The surface we are looking at is a patch of strands bordered by loops, with hydrophobic and aromatic side chains lying among charged ones. It belongs to the WSC domain of the WSC domain-containing protein ARB_07870, from Arthroderma benhamiae, and the binder modelled over it is a nanobody.

Here is the target: DYTFDGCYTDTPESRALTSAAFVKENMTIAACSSLCKGYQFFGLEYGTECYCGDTRSNSSMQAPKSECNQPCGGDSSETCGAGYRIAIYKDD

And here is the starting nanobody: EVQLVESGGGLVQPGRSLTLSCAASGFTISTYSMGWYRQAPGKQRELVAAIFNGNNNVADSVKGRFTISRDNAKNSIYLQMNSLRPEDTALYYCAAYDFDTYERYWGQGTQVTVSS

Modelled complex:
């Protein structure tokens, strides 16, 4: 099971999660979890992006959860990060 | 400037195969998410398959029948379409996604028609 780890800064120059990346116009938290099965972390950004990784980069800094409030492309009742903000989930 | 040029579409009978090609210029495909989308009349454009850094995302409706591949030496991607069905009829677009700018780039499309 994955639990919310936090909202983090994210830039093209310094990505928090670097093992894989996916884009889906109808992205959801569940879809990203499925795409990243087997990784320690997954993260949602910009409503439509999904990143996977086994470590979270030290260069990404925690941000207020309210900055990761962009609706998911596939389910507007959920949030999927924001521009330059990645909502990260950790495998327990 | 980014350009994406699709080719290989046509009219085919159900059950047959077709290979689409997309040649990219103005960028190196290895750093982009590259993909195939399709748009049937009256429907929204939908993802068929995408490839990024060795990871593939293939739509459930075509999984097991369609395969995306990449040839970095030719700066091109391909879609192998097997066991074609009438519901695969659509205009097929090559696309590139730039994670740095959040922009998508599109080709002009190539028509695939699956009919008896």
């Amino acid at each position: 099971d994955y639990t919310f780890d936090g909202c983090y800064t994210d830039t093209p120059e310094s990505r928090a999660l670097t093992s894989a990346a996916f884009v889906k116009e109808n992205m959801t938290i569940a879809a990203c979890s499925s795409l990243c099965k087997g990784y320690q972390f997954f993260g949602l950004e910009y409503g439509t992006e999904c990143y996977c990784g086994d470590t979270r980069s030290n260069s990404s800094m925690q941000a207020p959860k309210s900055e990761c409030n962009q609706p998911c492309g596939g389910d507007s009742s959920e949030t999927c990060g924001a521009g330059y903000r990645i909502a990260i989930y950790k495998d327990d | 400037e980014v350009q994406l040029v699709e080719s290989g579409g046509g009219l085919v009978q159900p059950g047959r195969s077709l290979t689409l090609s997309c040649a990219a210029s103005g960028f190196t495909i290895s750093t982009y998410s590259m993909g195939w989308y399709r748009q049937a009349p009256g429907k929204q454009r939908e993802l068929v398959a995408a490839i990024f850094n060795g990871n593939n995302n293939v739509a459930d409706s075509v999984k097991g029948r369609f395969t995306i591949s990449r040839d970095n030496a030719k700066n091109s991607i391909y879609l192998q379409m097997n066991s074609l069905r009438p519901e695969d009829t659509a205009l097929y677009y090559c696309a590139a996604y730039d994670f740095d700018t959040y922009e998508r780039y599109w080709g002009q499309g190539t028509q695939v028609t699956v009919s008896s």

Every structure and binding outcome here comes from prediction, and none from measurement. Residues are numbered sequentially, not by an antibody scheme.

At the start, the binder's CDR2 lays Phe52 on target Ala21, and Asn55 and Asn57 on target Phe22. CDR3 supplies the other main contacts, through Tyr97, Phe99, Asp100, Tyr102 and Arg104. Each step makes replacements in the best design so far, which we call the template.

Our first step combines Ser33Gly, Asn56Leu, Tyr97His and Tyr102Glu. Ser33 and Asn56 graze target Val23 and Phe22, while Tyr97 and Tyr102 hydrogen-bond to target Glu49 and Glu45, respectively. Were the binder to take on all four, the predicted result would be weaker binding. No reliable pose emerges. A glutamate facing target glutamates may be repelled, but we cannot single it out.

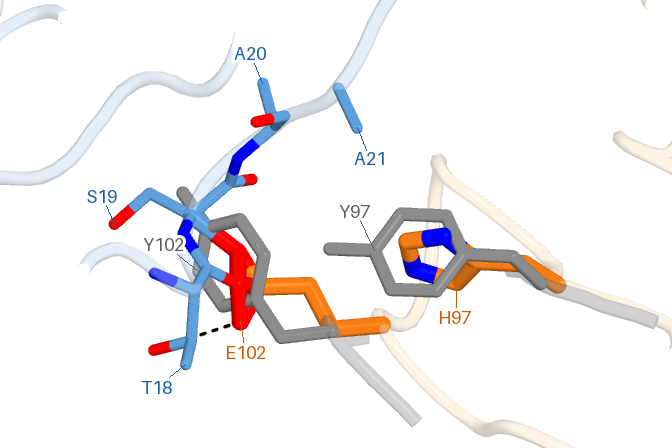
Tyr102Glu and Tyr97His, with the old binder overlaid on the new pose, old side chains gray, new ones orange, and target Thr18, Ser19, Ala20 and Ala21 blue. Throughout, dashed lines are the polar contacts of just the one model drawn; the text goes by what most predictions agree on, which may be fewer bonds.

Next we log Asn56Val and Arg104Leu. Asn56 brushes target Phe22, and Arg104 forms a salt bridge with target Glu25. Predicted affinity for the target: about maintained, so the template stays. Val56 has no stable contact, and Leu104 just reaches target Val23. The pose shifts, trading hydrogen bonds to target Arg15 and Glu45 for others to Ala21, Val23 and Asn26, which may offset the missing bridge.

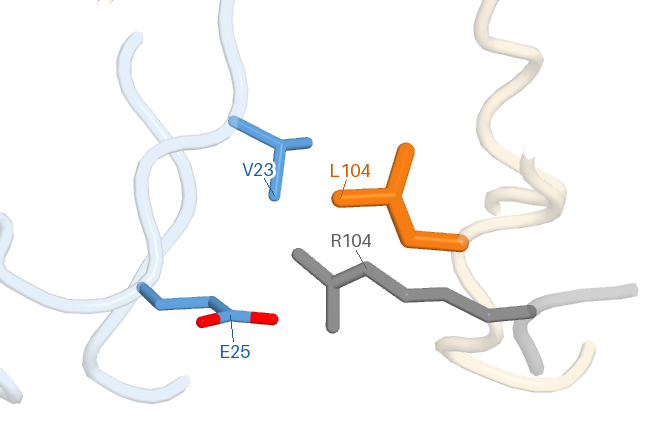
Arg104Leu, with target Val23 and Glu25.

Now take Tyr102Met alone. The tyrosine rests against target Tyr46, Glu49, Gly83 and Tyr84, and hydrogen-bonds to Glu45 and the Tyr84 backbone. Predicted affinity for this variant goes down, and the binder cannot be placed with confidence. Methionine's side chain donates no hydrogen bond, which suggests that this acidic corner wants more than hydrophobic bulk.

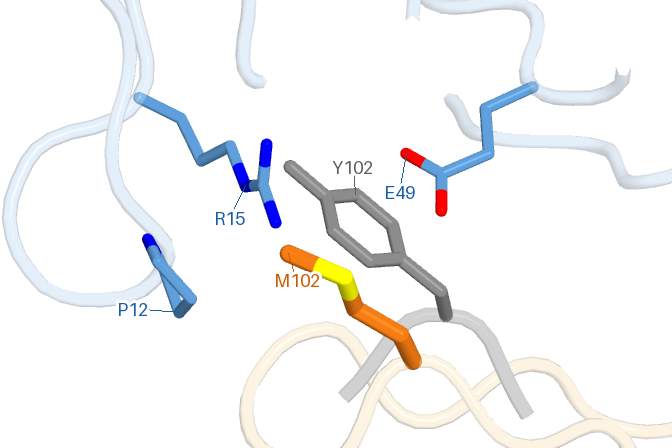
Tyr102Met, overlaid in the new pose, with target Pro12, Arg15 and Glu49.

Asn55Gly removes a CDR2 side chain that leans on target Phe22. Were the binder to adopt it, we would expect a loss in binding. The pose becomes uncertain. The missing contact could matter in this template, or glycine could loosen the loop.

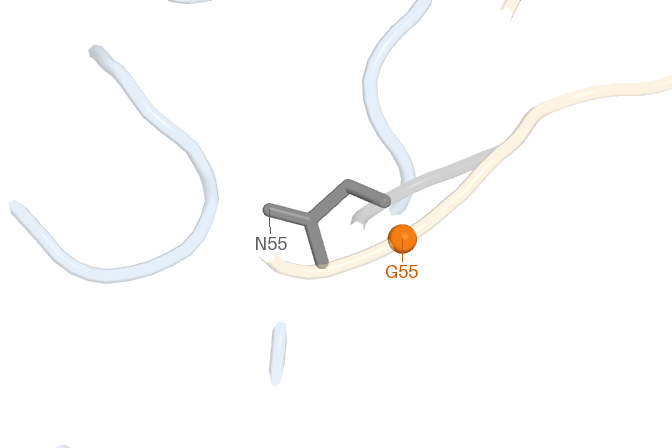
Asn55Gly, overlaid in the new pose, with no target residue near enough to draw.

We then log Phe52Met and Phe99Met. Phe52 covers target Ala21, while Phe99 nestles among target Ala21, Phe22, Val23, Glu49 and Tyr51, its backbone hydrogen-bonded to Arg15. Computed affinity: worsened, with no dependable pose. Flat, rigid rings may fit here better than flexible chains, though we cannot say which ring is missed.

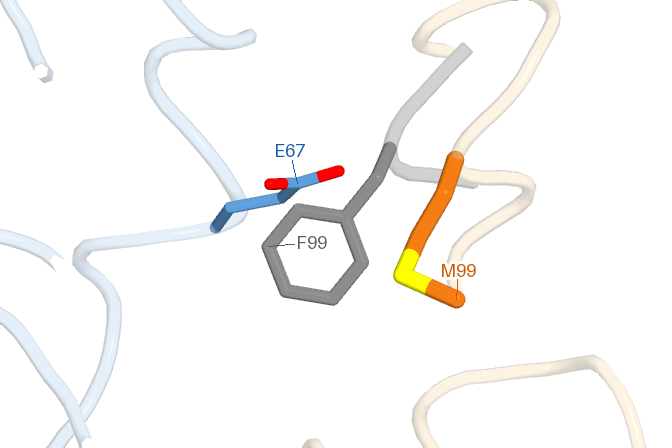
Phe99Met, overlaid in the new pose, with target Glu67.

Ser33Asp, in CDR1, and Asn56Met, in CDR2, replace residues that only skim target Val23 and Phe22. Predicted affinity for this variant falls, and its placement is unresolved. A charge beside the hydrophobic Val23 could be costly, but the methionine may share the blame.

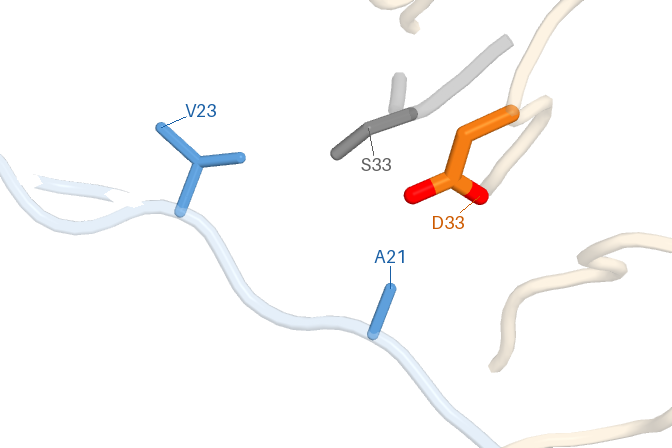
Ser33Asp, with target Ala21 and Val23.

Consider Ser33Tyr with Tyr102Arg. The serine hardly reaches target Val23, and the outgoing tyrosine sits among target Glu45, Tyr46, Glu49, Gly83 and Tyr84. Were the binder to take on both, the predicted result would be a large improvement, and this becomes the template.

Tyr33 now lies against target Phe22 and Val23. Arg102 forms salt bridges with target Glu45 and Glu49, rests on Tyr46 and hydrogen-bonds to the Gly83 backbone. Fuller hydrophobic coverage and charge pairing plausibly outweigh the like charge of nearby target Arg15, although we cannot divide the credit between the replacements.

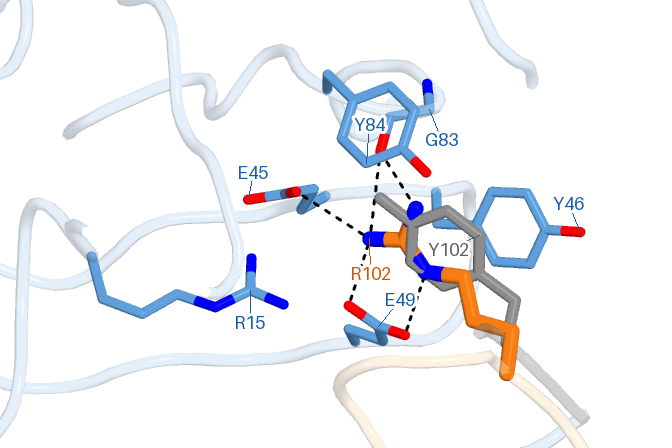
Tyr102Arg, with target Arg15, Glu45, Tyr46, Glu49, Gly83 and Tyr84.

On this template we log Asn57Lys, at a CDR2 position touching target Phe22. Modelled affinity: worsened. Lys57 keeps that contact and reaches target Leu35, hydrogen-bonding to its backbone, and further contacts appear elsewhere. Those gains do not explain the decline. One possibility is that a positive charge sits poorly near target Lys24.

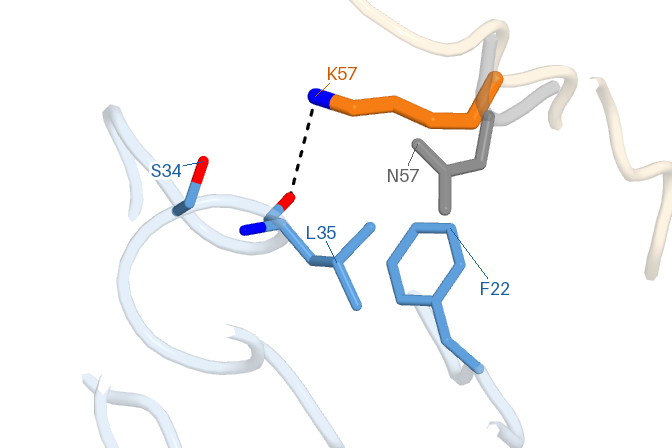
Asn57Lys, overlaid in the new pose, with target Phe22, Ser34 and Leu35.

Asn53Gln lengthens a CDR2 side chain that has no consistent contact with the target. Predicted affinity for this variant goes up, and Gln53 joins the template. The glutamine makes no lasting contact either, so the interface offers no explanation; an effect on the loop's shape is only a guess.

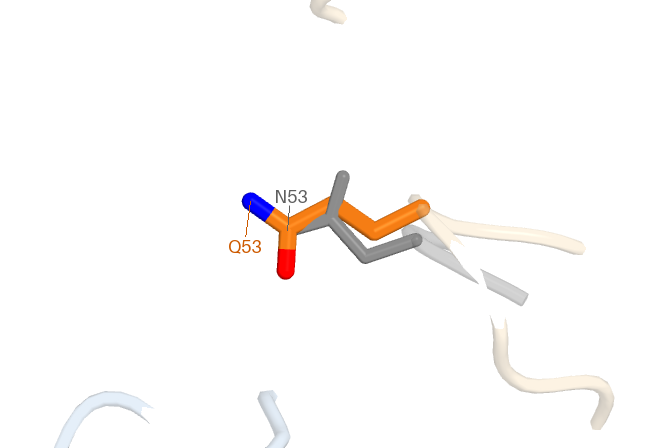
Asn53Gln, with no target residue near enough to draw.

Now come Tyr33Met and Asn55Leu. Tyr33 covers target Phe22 and Val23, and Asn55, in this template, lightly meets target Ser19 and Ala20. Were the binder to accept the pair, we would expect a large loss of binding. Met33 touches the same partners as the tyrosine, and Leu55 settles on target Ser19. Some contacts form elsewhere, but binder Phe99 loses target Val23. The pair may disturb the central packing, with neither replacement isolated as the cause.

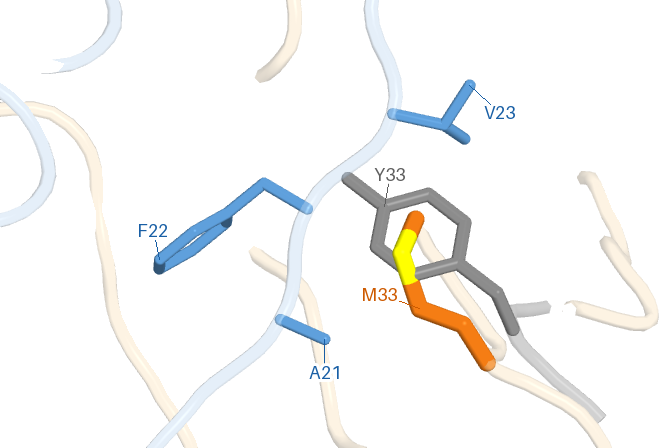
Tyr33Met, with target Ala21, Phe22 and Val23.

We log Asn55Gly with Val58Tyr. Asn55 grazes target Ser19 and Ala20, and Val58 has no regular partner on the target. Predicted affinity: worsened. Neither new residue holds a contact, although binder Tyr33 gains a hydrogen bond to the backbone of target Val23. The contacts say little, but the result echoes the earlier cost of glycine alone.

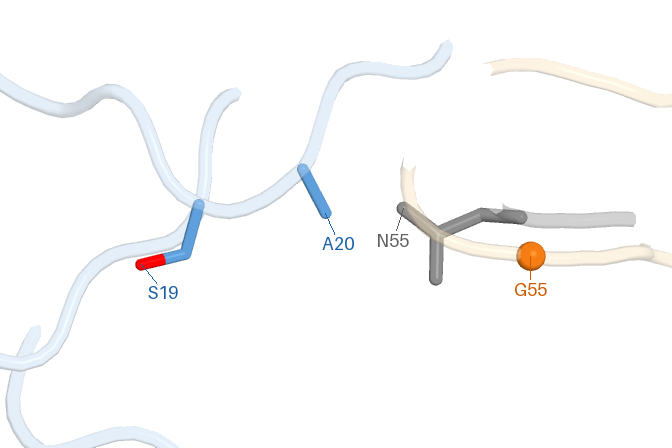
Asn55Gly, with target Ser19 and Ala20.

The next step brings Tyr33Leu, Asn55Ala, Asn57Asp and Asp98Asn. Tyr33 and Asn57 share target Phe22, with Tyr33 also on Val23. Asn55 skims target Ser19 and Ala20, and Asp98, in CDR3, has no stable contact. Predicted affinity stays about the same, and we keep the template.

Leu33 retains the tyrosine's partners, and Ala55 meets target Phe22. Asp57 lies against target Phe22 and Leu35 and forms a salt bridge with Lys24. Binder Asp100 also pairs with target Arg15, and binder Tyr37 hydrogen-bonds to target Glu25. These gains may be cancelling costs elsewhere in the set.

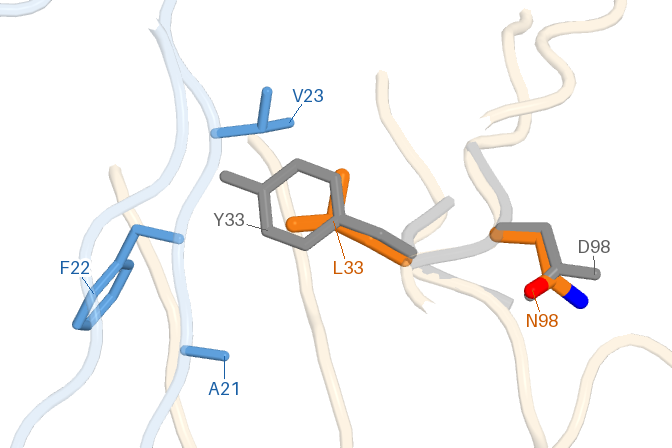
Tyr33Leu and Asp98Asn, with target Ala21, Phe22 and Val23.

Tyr97Glu replaces a CDR3 ring that touches target Val23 and hydrogen-bonds to target Glu49. Were the binder to take it on, the computed result would be essentially no change in binding, so the template stands. Glu97 sits near the like charge of target Glu49, and the binder adopts a different pose. The contacts do not explain why this is tolerated.

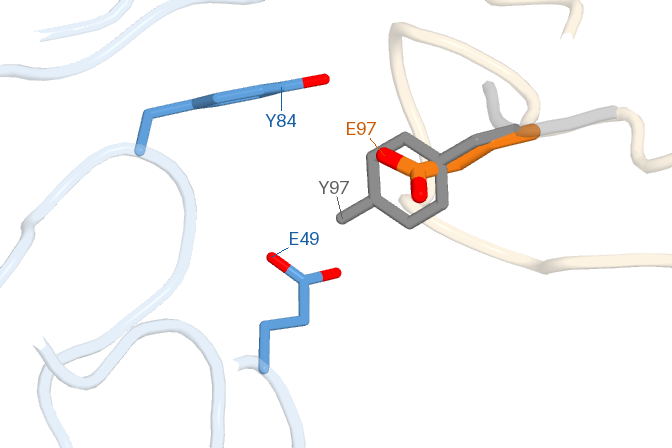
Tyr97Glu, overlaid in the new pose, with target Glu49 and Tyr84.

We log Tyr33Phe, Asn55Ile, Asn57Lys and Phe99Ile. The first three positions lie along the target between Ser19 and Val23, and Phe99 spans from target Ala21, Phe22 and Val23 to Glu49 and Tyr51. Expected affinity: greatly worsened, with no trustworthy pose. Lys57 is already unfavorable alone, and losing the central ring at position 99 may add to the damage.

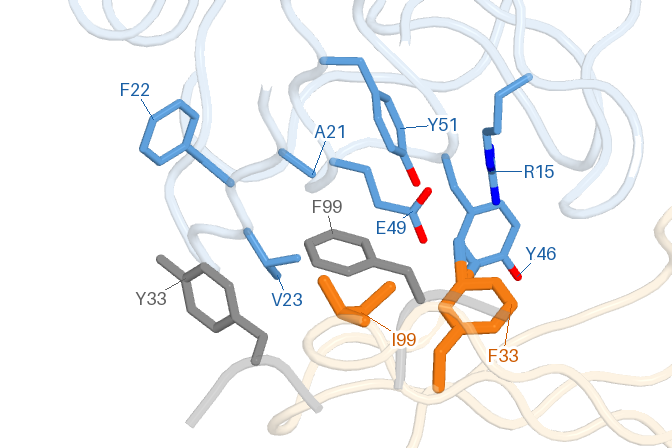
Phe99Ile and Tyr33Phe, with target Arg15, Ala21, Phe22, Val23, Tyr46, Glu49 and Tyr51.

Now take Asn55Gly, Asn56Thr, Asn57Asp and Val58Tyr, all in CDR2. Asn55 brushes target Ser19 and Ala20, Asn56 and Asn57 meet target Phe22, the former only faintly, and Val58 holds no contact. Predicted affinity for this variant goes up, and all four enter the template.

Asp57 stays on target Phe22 and adds a salt bridge to Lys24. Thr56 grazes that same phenylalanine, while Gly55 and Tyr58 have no steady partners. Since those two by themselves set the same template back, the benefit appears to need Thr56, Asp57 or both. The salt bridge is the likelier reason, and it fits the poor showing of lysine at position 57.

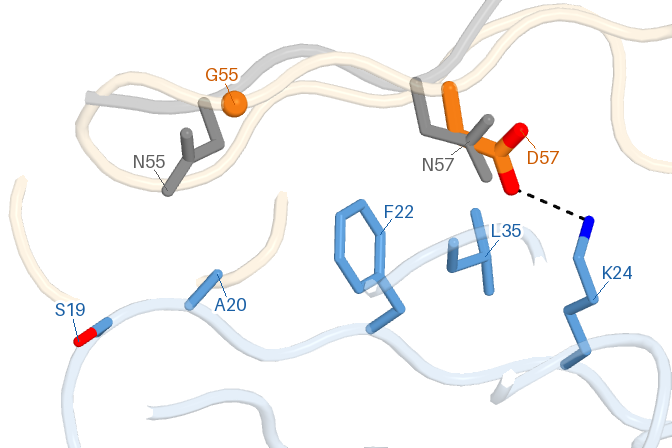
Asn57Asp and Asn55Gly, with target Ser19, Ala20, Phe22, Lys24 and Leu35.

We turn to Tyr33Val, Phe99Arg, Asp100Glu and Arg104Gly. Tyr33 and Phe99 both cover target Phe22 and Val23, Asp100 rests on target Pro12, and Arg104 pairs with target Glu25. Were the binder to take on this set, the predicted result would be a large loss of binding. No convincing pose remains. Putting a charge at the hydrophobic center while shrinking residue 33 is a plausible cause, though the replacements cannot be separated.

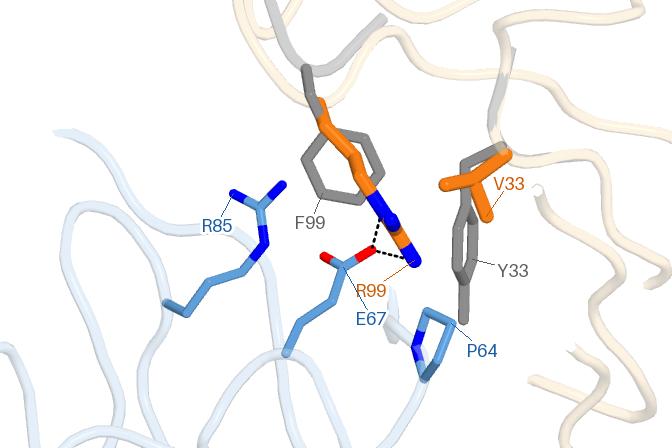
Phe99Arg and Tyr33Val, overlaid in the new pose, with target Pro64, Glu67 and Arg85.

The best design overall therefore carries Ser33Tyr, Asn53Gln, Asn55Gly, Asn56Thr, Asn57Asp, Val58Tyr and Tyr102Arg. It is predicted to bind far better than the starting nanobody, and its interface is modelled with confidence.

Here is its sequence: EVQLVESGGGLVQPGRSLTLSCAASGFTISTYYMGWYRQAPGKQRELVAAIFQGGTDYADSVKGRFTISRDNAKNSIYLQMNSLRPEDTALYYCAAYDFDTRERYWGQGTQVTVSS

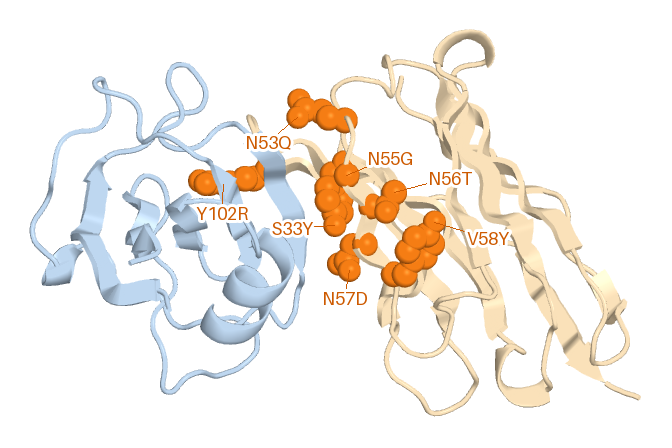
The whole final complex, with the target pale blue, the binder pale orange, and side chains that differ from the start as orange spheres.

So what does this target want from a binder? The predictions favor hydrophobic cover for the target strand from Ala21 to Val23, supplied by binder Phe99 at the center, with Phe52 and Tyr33 alongside. Every variant lacking Phe99 fares worse, though always with other replacements present, whereas leucine at binder position 33 is tolerated in one combination.

Around that center, the predictions favor complementary charges: arginine at binder position 102 for target Glu45 and Glu49, and aspartate at binder position 57 for target Lys24, each arriving as part of a group. They also favor binder Gln53, for no visible reason. Binder Tyr97 and Arg104 make good contacts but appear replaceable, with a change of pose.

The predictions argue against lysine at binder position 57, methionine at 102 and glycine at 55 without accompanying changes at 56 and 57. Less certainly, they argue against acidic residues at 33 or 102, and against giving up the aromatic ring at 99.